# Side-chain substitutions in a minibinder against 7-methyl-GTP pyrophosphatase

The target is 7-methyl-GTP pyrophosphatase from Gammaproteobacteria: MASKIVLATQSPYKRQLLSRLVGDFVTDPSGIDESPLAGEKPREQAARLAEAKAREVATRHAGTWIVGADQLAELDGRAVGKQPTAERAHAMLMSLSHRALSFHTAVCVLDPAGNAHAHSDLTVARFRPLDRALVERYLALDEPYDCTAAFRAEGAGPLLLEALETADPTAIVGLPLIWLASVLPLD

The starting design is a 91-residue minibinder: SRLARVRRLHEQLTADYKEMAERGEISDAQDDAILSKLGQMLFDLDVVEEQPRSEAEKDERYAAILELIDEAEAIAPPPIPPHEKLARLAQ

Co-folded model of the target and the binder:
């Protein structure tokens, strides 16, 4: 009766986001190789991985709606990863002073017939001029060592920004809910 | 290797500028600007370490790293010029 939806990740952030749209769904993490292809740009990588995750999970969930997603940050055309130590996080944030960091949040929904519906969000975080004291204050507040680029927009991240340019403020958190609401079977 | 030499250069420059800041030889504004350039070097070195990349792409990235070193030196020269340090590391 109700449409069954599967979220192709164990991410607690993506689970929390999706639960704002649908009352019930299951999670099933994908097991794909997430390495970039030769010459692949971050936007292309995020889009490819979102679809690949959905298709891999779909092999176990016949006749369901599958949501695959992937998010990559980009600086100067290159992917930016997590910064797991205070020293690396500090260096990353100092490097962002007066620069813009792009977040590509890709999603692919496979419907029960296997048709793919894809979307890619671009959110641009524009950093203010940063100094050592401001960065150290931010790190103490968010401890963002499991976050892409050592940056958490939904936490204390606004301390570091002069602007956040987005069509969908949920995308930078992990899922573009505005677009998802247009595609998912929301009964 | 070239990657190892440039990472060693980054470590040495980081230590030099930290010492200069602690001694009051550069202003807070200079220190912040230099830390930004050193952070960008570190990011670019991480990018170079990732494969697969052509030798031409690596050369281009190393050229960008050397420009960051020149920019840091223009803000405040370290005790030994960075290009001289790099040459010593090639030995």
């Amino acid at each position: 009766m109700a449409s069954k939806i599967v979220l192709a990740t164990q991410s607690p952030y993506k689970r929390q986001l999706l639960s704002r749209l649908v009352g019930d769904f299951v999670t099933d993490p994908s097991g794909i190789d997430e390495s970039p292809l030769a010459g692949e740009k971050p936007r292309e990588q995020a889009a490819r991985l979102a679809e690949a995750k959905a298709r891999e999970v779909a092999t176990r969930h016949a006749g369901t709606w599958i949501v695959g997603a992937d998010q990559l940050a980009e600086l100067d055309g290159r992917a930016v990863g997590k910064q797991p130590t205070a020293e690396r996080a500090h260096a990353m944030l100092m490097s962002l002073s007066h620069r813009a960091l792009s977040f590509h949040t890709a999603v692919c929904v496979l419907d029960p017939a296997g048709n793919a519906h894809a979307h890619s969000d671009l959110t641009v975080a524009r950093f203010r001029p940063l100094d050592r004291a401001l960065v150290e204050r931010y790190l103490a507040l968010d401890e963002p060592y499991d976050c892409t680029a050592a940056f958490r927009a939904e936490g204390a991240g606004p301390l570091l920004l002069e602007a956040l340019e987005t069509a969908d403020p949920t995308a930078i958190v992990g899922l573009p809910l505005i677009w998802l609401a247009s595609v998912l079977p929301l009964d | 290797s070239r990657l190892a030499r440039v990472r060693r250069l980054h470590e040495q420059l980081t230590a030099d500028y930290k010492e200069m800041a602690e001694r009051g030889e550069i202003s807070d504004a200079q220190d912040d600007a230099i830390l930004s350039k050193l952070g960008q070097m570190l990011f670019d070195l991480d990018v170079v370490e990732e494969q697969p990349r052509s030798e031409a792409e690596k050369d281009e990235r190393y050229a960008a790293i050397l420009e960051l070193i020149d920019e840091a030196e223009a803000i405040a020269p370290p005790p030994i010029p960075p290009h001289e340090k790099l040459a010593r590391l090639a030995q």

The site combines a helical face bearing Arg88, Ala91, Met94 and Ser95 with neighbouring loops. These supply the nonpolar Leu75 and Val80, and the charged Asp76, Arg78, Arg99, Asp131 and Arg132. The binder meets this surface mainly through helix 2.

All structures and binding effects described here are computed predictions, not laboratory measurements. Each mutant is compared with the parent sequence, meaning the best design so far.

## 1. Q40H

For binding to the target, Q40H is predicted to be harmful. Binder Gln40, in helix 2, lies against target Ser95 and Arg99 and hydrogen-bonds to the latter. With histidine, the binder has no reliable placement. A rigid ring may fit this spot less well than a flexible amide. Gln40 stays.

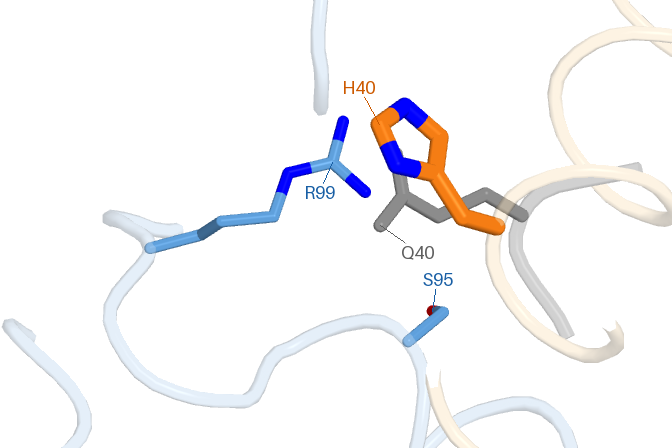
Q40H beside target Ser95 and Arg99, with the old side chain gray, the new one orange and target residues blue. The close-ups each come from a single predicted structure, whose polar contacts are dashed; the text counts only contacts that most of the models share.

## 2. D32L and G39T

The predicted affinity of the D32L/G39T mutant sinks far below that of the parent sequence. In helix 2, binder Asp32 hydrogen-bonds to the backbone of target Arg132, while Gly39 grazes target Ala91 and Ser95. Leucine cannot form that side-chain bond, and threonine adds bulk. Either could explain the uncertain docking, and neither is kept.

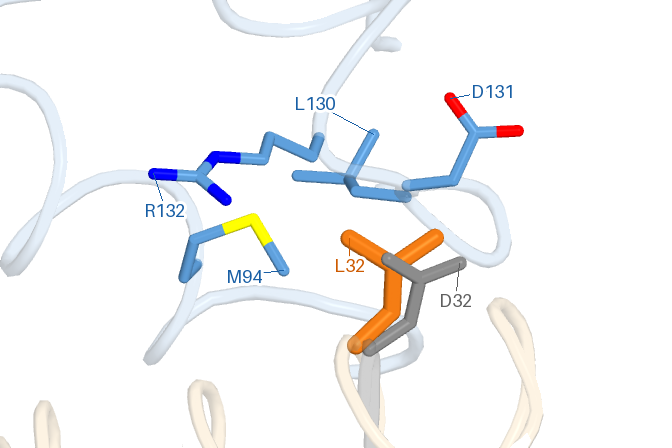
D32L superimposed on the parent's pose, near target Met94, Asp131 and Arg132.

## 3. G39F

Should the binder carry G39F, its affinity is expected to fall sharply. Lacking a side chain, binder Gly39 probably lets helix 2 approach target Ala91 and Ser95 closely. A phenyl ring could wedge the helices apart, and no dependable complex emerges. Glycine is retained.

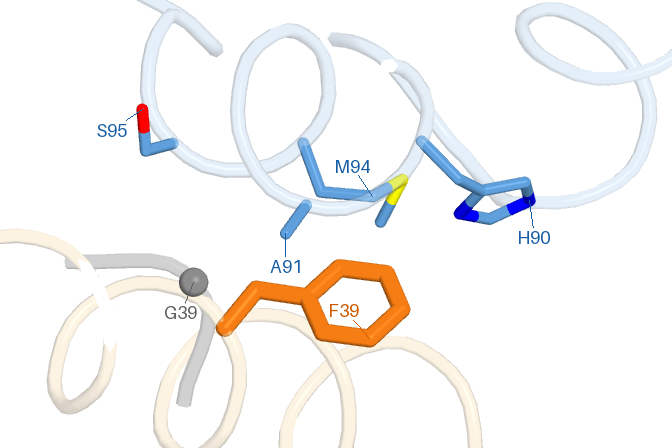
G39F opposite target His90, Ala91, Met94 and Ser95.

## 4. R7P

Against the parent sequence, R7P is computed to be negative for binding. Binder Arg7 sits near target Arg88, so removing its positive charge might seem useful, yet the mutant's position on the target is unresolved. Proline lacks a backbone amide hydrogen and may disturb helix 1, outweighing any relief. The substitution is dropped.

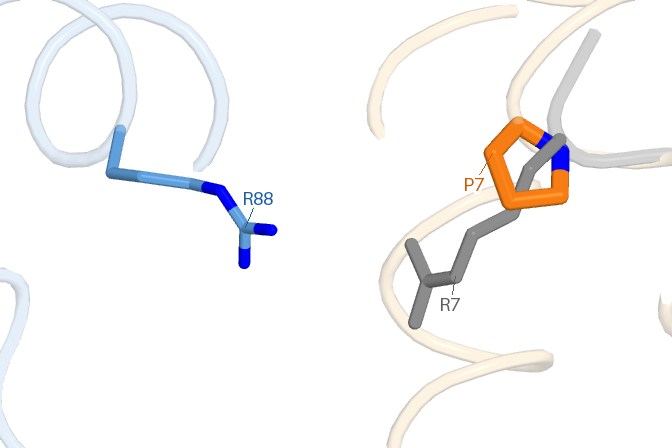
R7P overlaid on the parent's pose, beside target Arg88.

## 5. S36M

S36M is a large predicted loss for binding. Binder Ser36, in helix 2, hydrogen-bonds to the backbone of target Met94, a close approach that suits a small hydroxyl side chain. Methionine is longer and has no donor, which may be why the mutant finds no convincing fit. Ser36 remains.

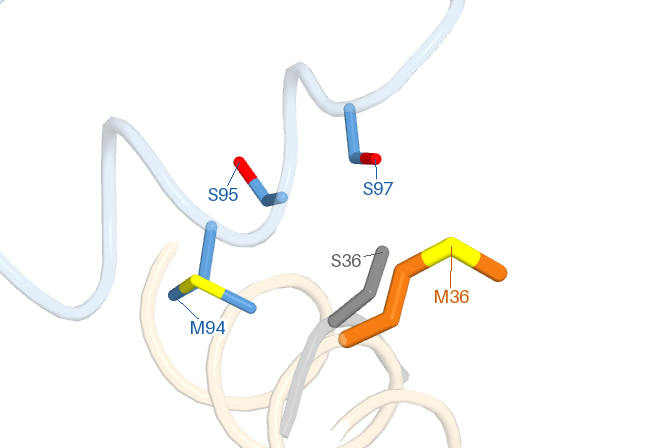
S36M near target Met94, Ser95 and Ser97.

## 6. D32F

After D32F, the binder is expected to show a steep loss in affinity. Although binder Asp32 rests against the like-charged target Asp131, replacing it with a neutral ring leaves the complex poorly defined. Its hydrogen bond to the backbone of target Arg132, or its compact size, probably matters more than the repulsion. The parent sequence stands.

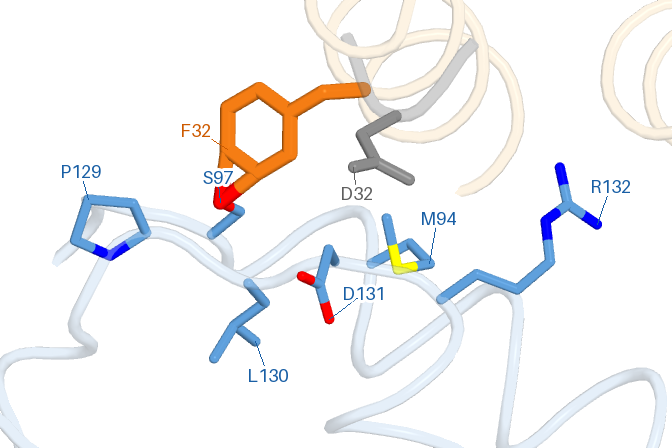
D32F among target Met94, Leu130, Asp131 and Arg132.

## 7. D32L and L42R

Together, D32L and L42R are predicted to be very harmful to binding. The binder again gives up its Asp32 carboxylate, while Leu42 in helix 2, which leans on target Arg88, becomes a positive residue that could repel it. No trustworthy arrangement results, and the two effects cannot be separated. Both substitutions are discarded.

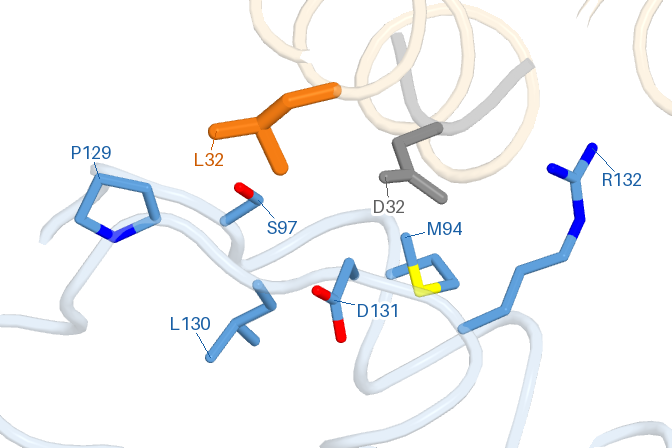
D32L near target Met94, Ser97, Asp131 and Arg132.

## 8. D44Y

The modelled affinity of the D44Y mutant rises far above that of the parent sequence. Binder Asp44, in helix 2, has no consistent partner, whereas tyrosine reaches target Asp76 and hydrogen-bonds to it. A long, neutral donor plausibly suits this acidic neighbour better than another carboxylate.

The wider interface also shifts. Binder Leu35 meets target Arg132, binder Gln51 hydrogen-bonds to the backbone of target Ala79, and binder Arg53 settles against target Arg78. Meanwhile, binder Gln40 and Phe43 release target Arg99 and Arg78, respectively. This mutant becomes the parent sequence.

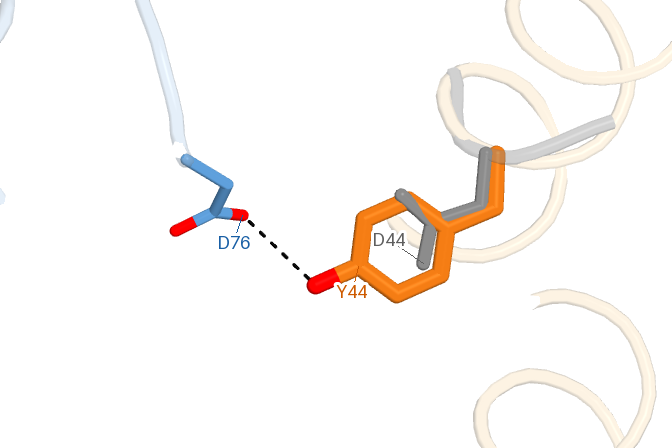
D44Y beside target Asp76.

## 9. D46P

With D46P, the binder's affinity is predicted to fall steeply. The substitution removes the carboxylate that forms a salt bridge with target Arg88 and also puts proline inside helix 2. Lost attraction, a distorted helix or both may account for the absence of a clear binding mode. Binder Asp46 is kept.

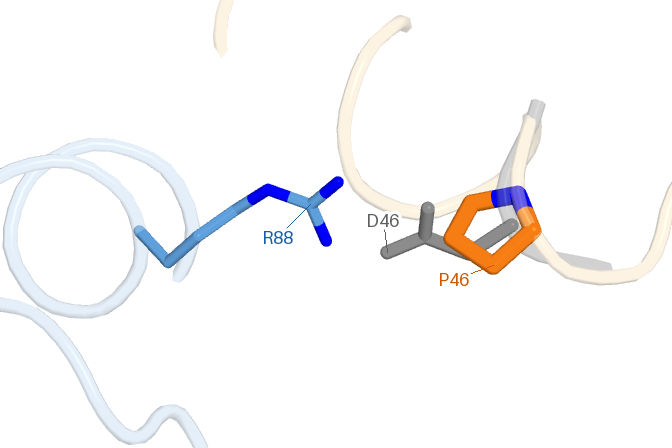
D46P superimposed on the parent's pose, facing target Arg88.

## 10. G39T

The computed outcome of G39T alone is strongly negative for binding. Like phenylalanine, threonine at binder position 39 leaves the docking uncertain. Even a modest branched side chain seems too much for the space opposite target Ala91 and Ser95, so this substitution may have contributed to the loss in mutant 2. Glycine stays.

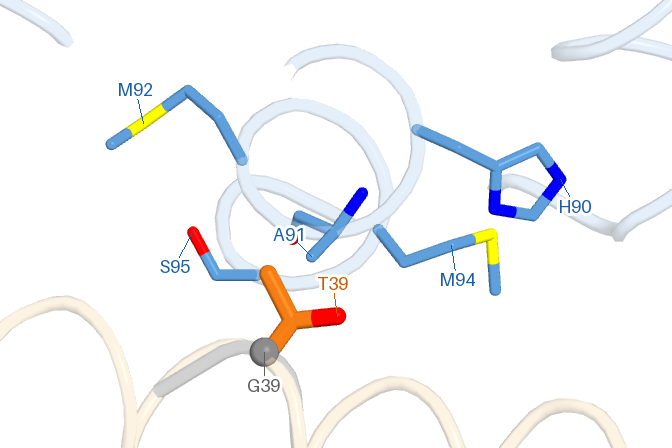
G39T overlaid on the parent's pose, near target Ala91, Met94 and Ser95.

## 11. D31Y

D31Y is a predicted gain for binding. Binder Asp31, in helix 2, forms a salt bridge with target Arg132, whereas tyrosine lies against that arginine. Binder Asp28 and Asp32 now both pair with its charge, and Asp32 also presses against it. The benefit probably comes from adding aromatic contact while neighbours take over the ionic role. D31Y joins D44Y in the parent sequence.

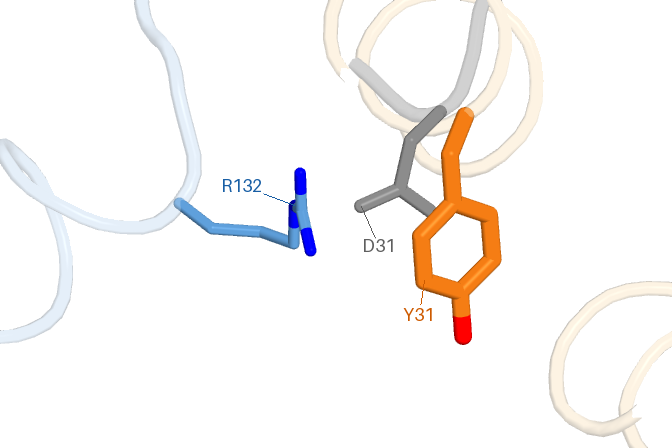
D31Y beside target Arg132.

## 12. S36D and D46H

After S36D and D46H, the binder is expected to lose much of its affinity. Aspartate at binder position 36 cannot normally donate a hydrogen bond to the backbone of target Met94. Histidine at 46, being mostly neutral, cannot replace the salt bridge to target Arg88. The mutant cannot be placed reliably, and either change could be responsible. Neither is adopted.

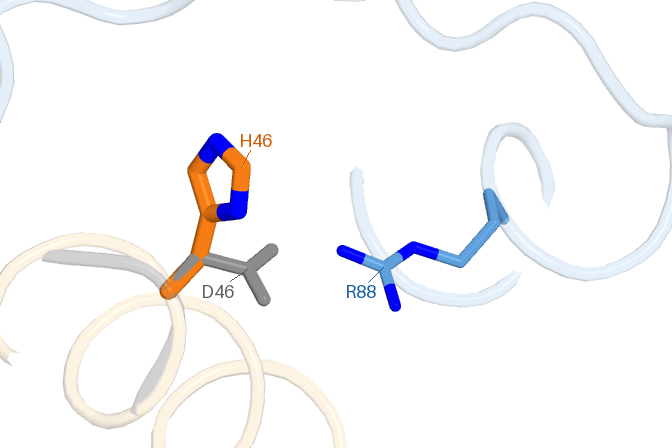
D46H superimposed on the parent's pose, next to target Arg88.

## 13. Y44H and R53L

For binding to the target, Y44H with R53L is predicted to be beneficial. Binder His44 still touches target Asp76, though without tyrosine's hydrogen bond. In the binder loop, Leu53 gives up arginine's hydrogen bond to the backbone of target Glu40, but stays against target Arg78 without bringing a like charge. Binder Phe43 regains target Arg78, and binder Pro52 reaches target Pro36.

Relief of repulsion is a plausible cause, although neither substitution is tested alone. Both enter the parent sequence.

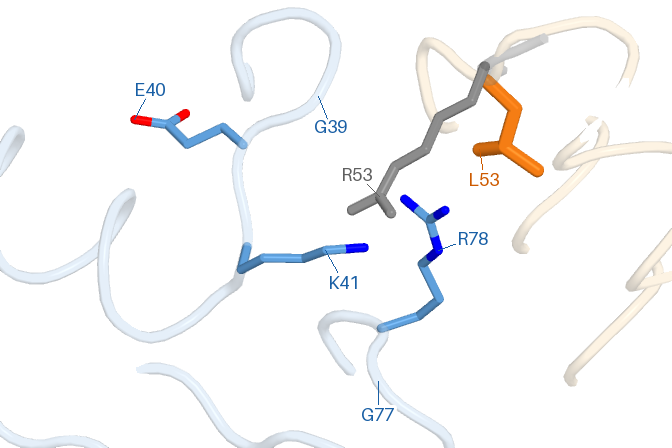
R53L near target Glu40, Lys41, Gly77 and Arg78.

## 14. V47Y

The V47Y mutant's computed affinity drops below that of the parent sequence. Both side chains touch target Arg78 from helix 2, but the effect shows one turn away. Binder Phe43 leaves target Leu75, Arg78 and Val80 for target Gln83, Ala91 and Met92. The bulkier tyrosine appears to move that ring off its preferred patch. Val47 is retained.

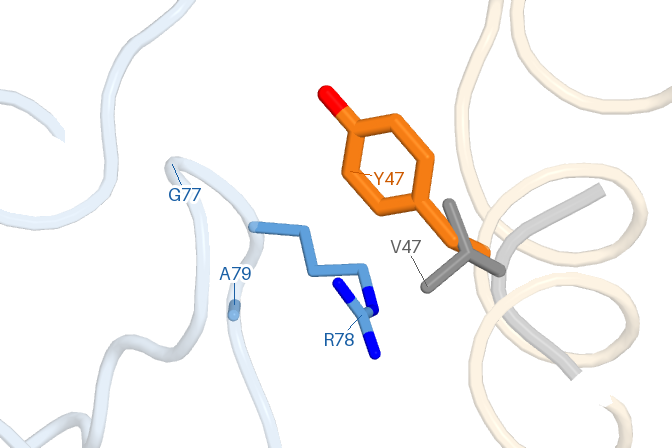
V47Y beside target Gly77, Arg78 and Ala79.

## 15. Q40R and L53A

Should the binder carry Q40R and L53A, its affinity is expected to hold roughly steady. Binder Arg40 keeps glutamine's contacts with target Ser95 and Arg99 but brings a like charge near the latter. Binder Ala53 only brushes target Arg78, while the backbone of binder Pro52 gains a hydrogen bond to it. These effects may be small or may cancel. The parent sequence is unchanged.

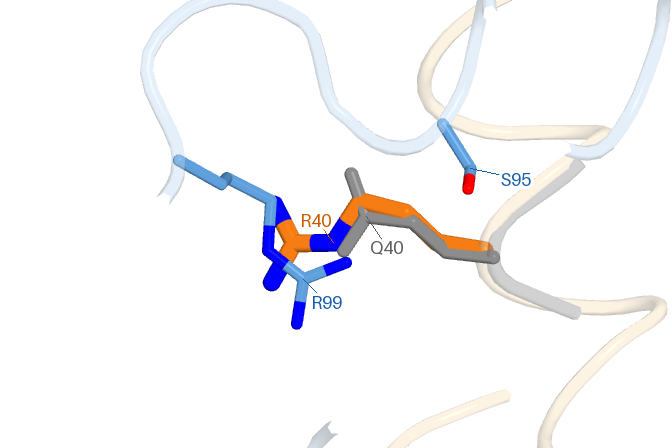
Q40R beside target Ser95 and Arg99.

## 16. Y31D

Compared with the parent sequence, the reversion Y31D is computed to be negative for binding. Binder Asp31 recovers its salt bridge with target Arg132, but the aromatic contact disappears, and binder Asp32 no longer nestles against target Met94 and Arg132. As in mutant 11, packing here seems worth more than a direct charge pair. Tyr31 stays.

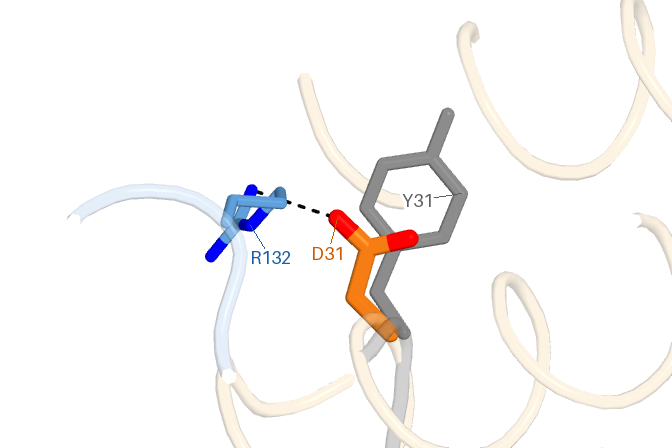
Y31D next to target Arg132.

## 17. L35W and F43W

L35W with F43W is a large predicted loss for binding. Both helix 2 tryptophans keep their predecessors' partners. Binder Trp35 adds packing and a hydrogen bond with target His90, and binder Trp43 touches target Met92 and hydrogen-bonds to target Asp76. Binder Glu50 also gains a salt bridge to target Arg88.

However, binder Asp32 parts from target Met94, and binder Leu42 and Arg7 from target Arg88. The larger rings may unseat the helix, but the contacts do not readily explain so large a loss. Neither substitution is kept.

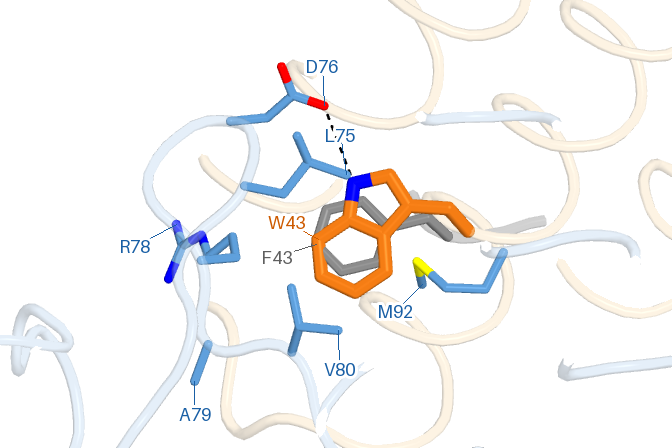
F43W among target Leu75, Asp76, Arg78, Val80 and Met92.

## The resulting design

The best design is mutant 13, which carries D31Y, D44H and R53L relative to the start and is predicted to bind far better, with a confidently modelled interface.

Its sequence is: SRLARVRRLHEQLTADYKEMAERGEISDAQYDAILSKLGQMLFHLDVVEEQPLSEAEKDERYAAILELIDEAEAIAPPPIPPHEKLARLAQ

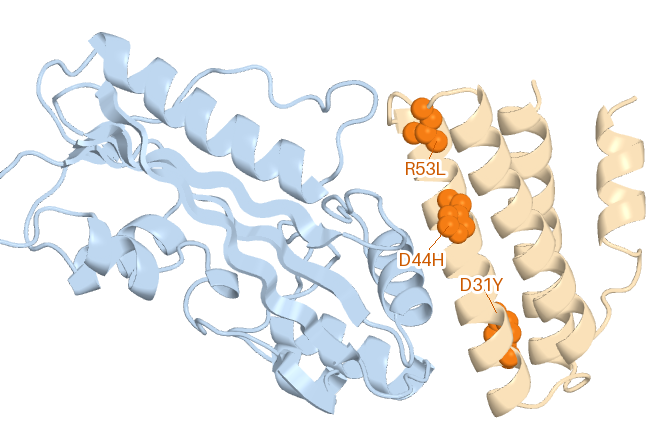
The final complex, with the target pale blue, the binder pale orange and side chains that differ from the start as orange spheres.

## What this target wants from a binder

The predictions favor an unbroken helix lying close to the target's helical face. Binder Gly39 leaves room opposite target Ala91 and Ser95, while the short, polar Ser36 and Asp32 hydrogen-bond to the target backbone.

They also favor meeting the target's arginines with both packing surface and negative charge. Target Arg132 is served by binder Tyr31 and Leu35 together with Asp28 and Asp32, and target Arg88 by binder Leu42 and Asp46. Target Arg78 is surrounded by binder Phe43, Val47, Gln51 and Leu53, with a salt bridge from Glu57. Binder Phe43 also covers target Leu75 and Val80. At binder position 44, a polar ring such as tyrosine or histidine appears to suit target Asp76.

The predictions disfavor added bulk at binder positions 36, 39 and 47, paired tryptophans at 35 and 43, hydrophobic replacements for Asp32, histidine at 40, and proline within the helices. Extra contacts seem to help when they leave the close fit of helix 2 intact.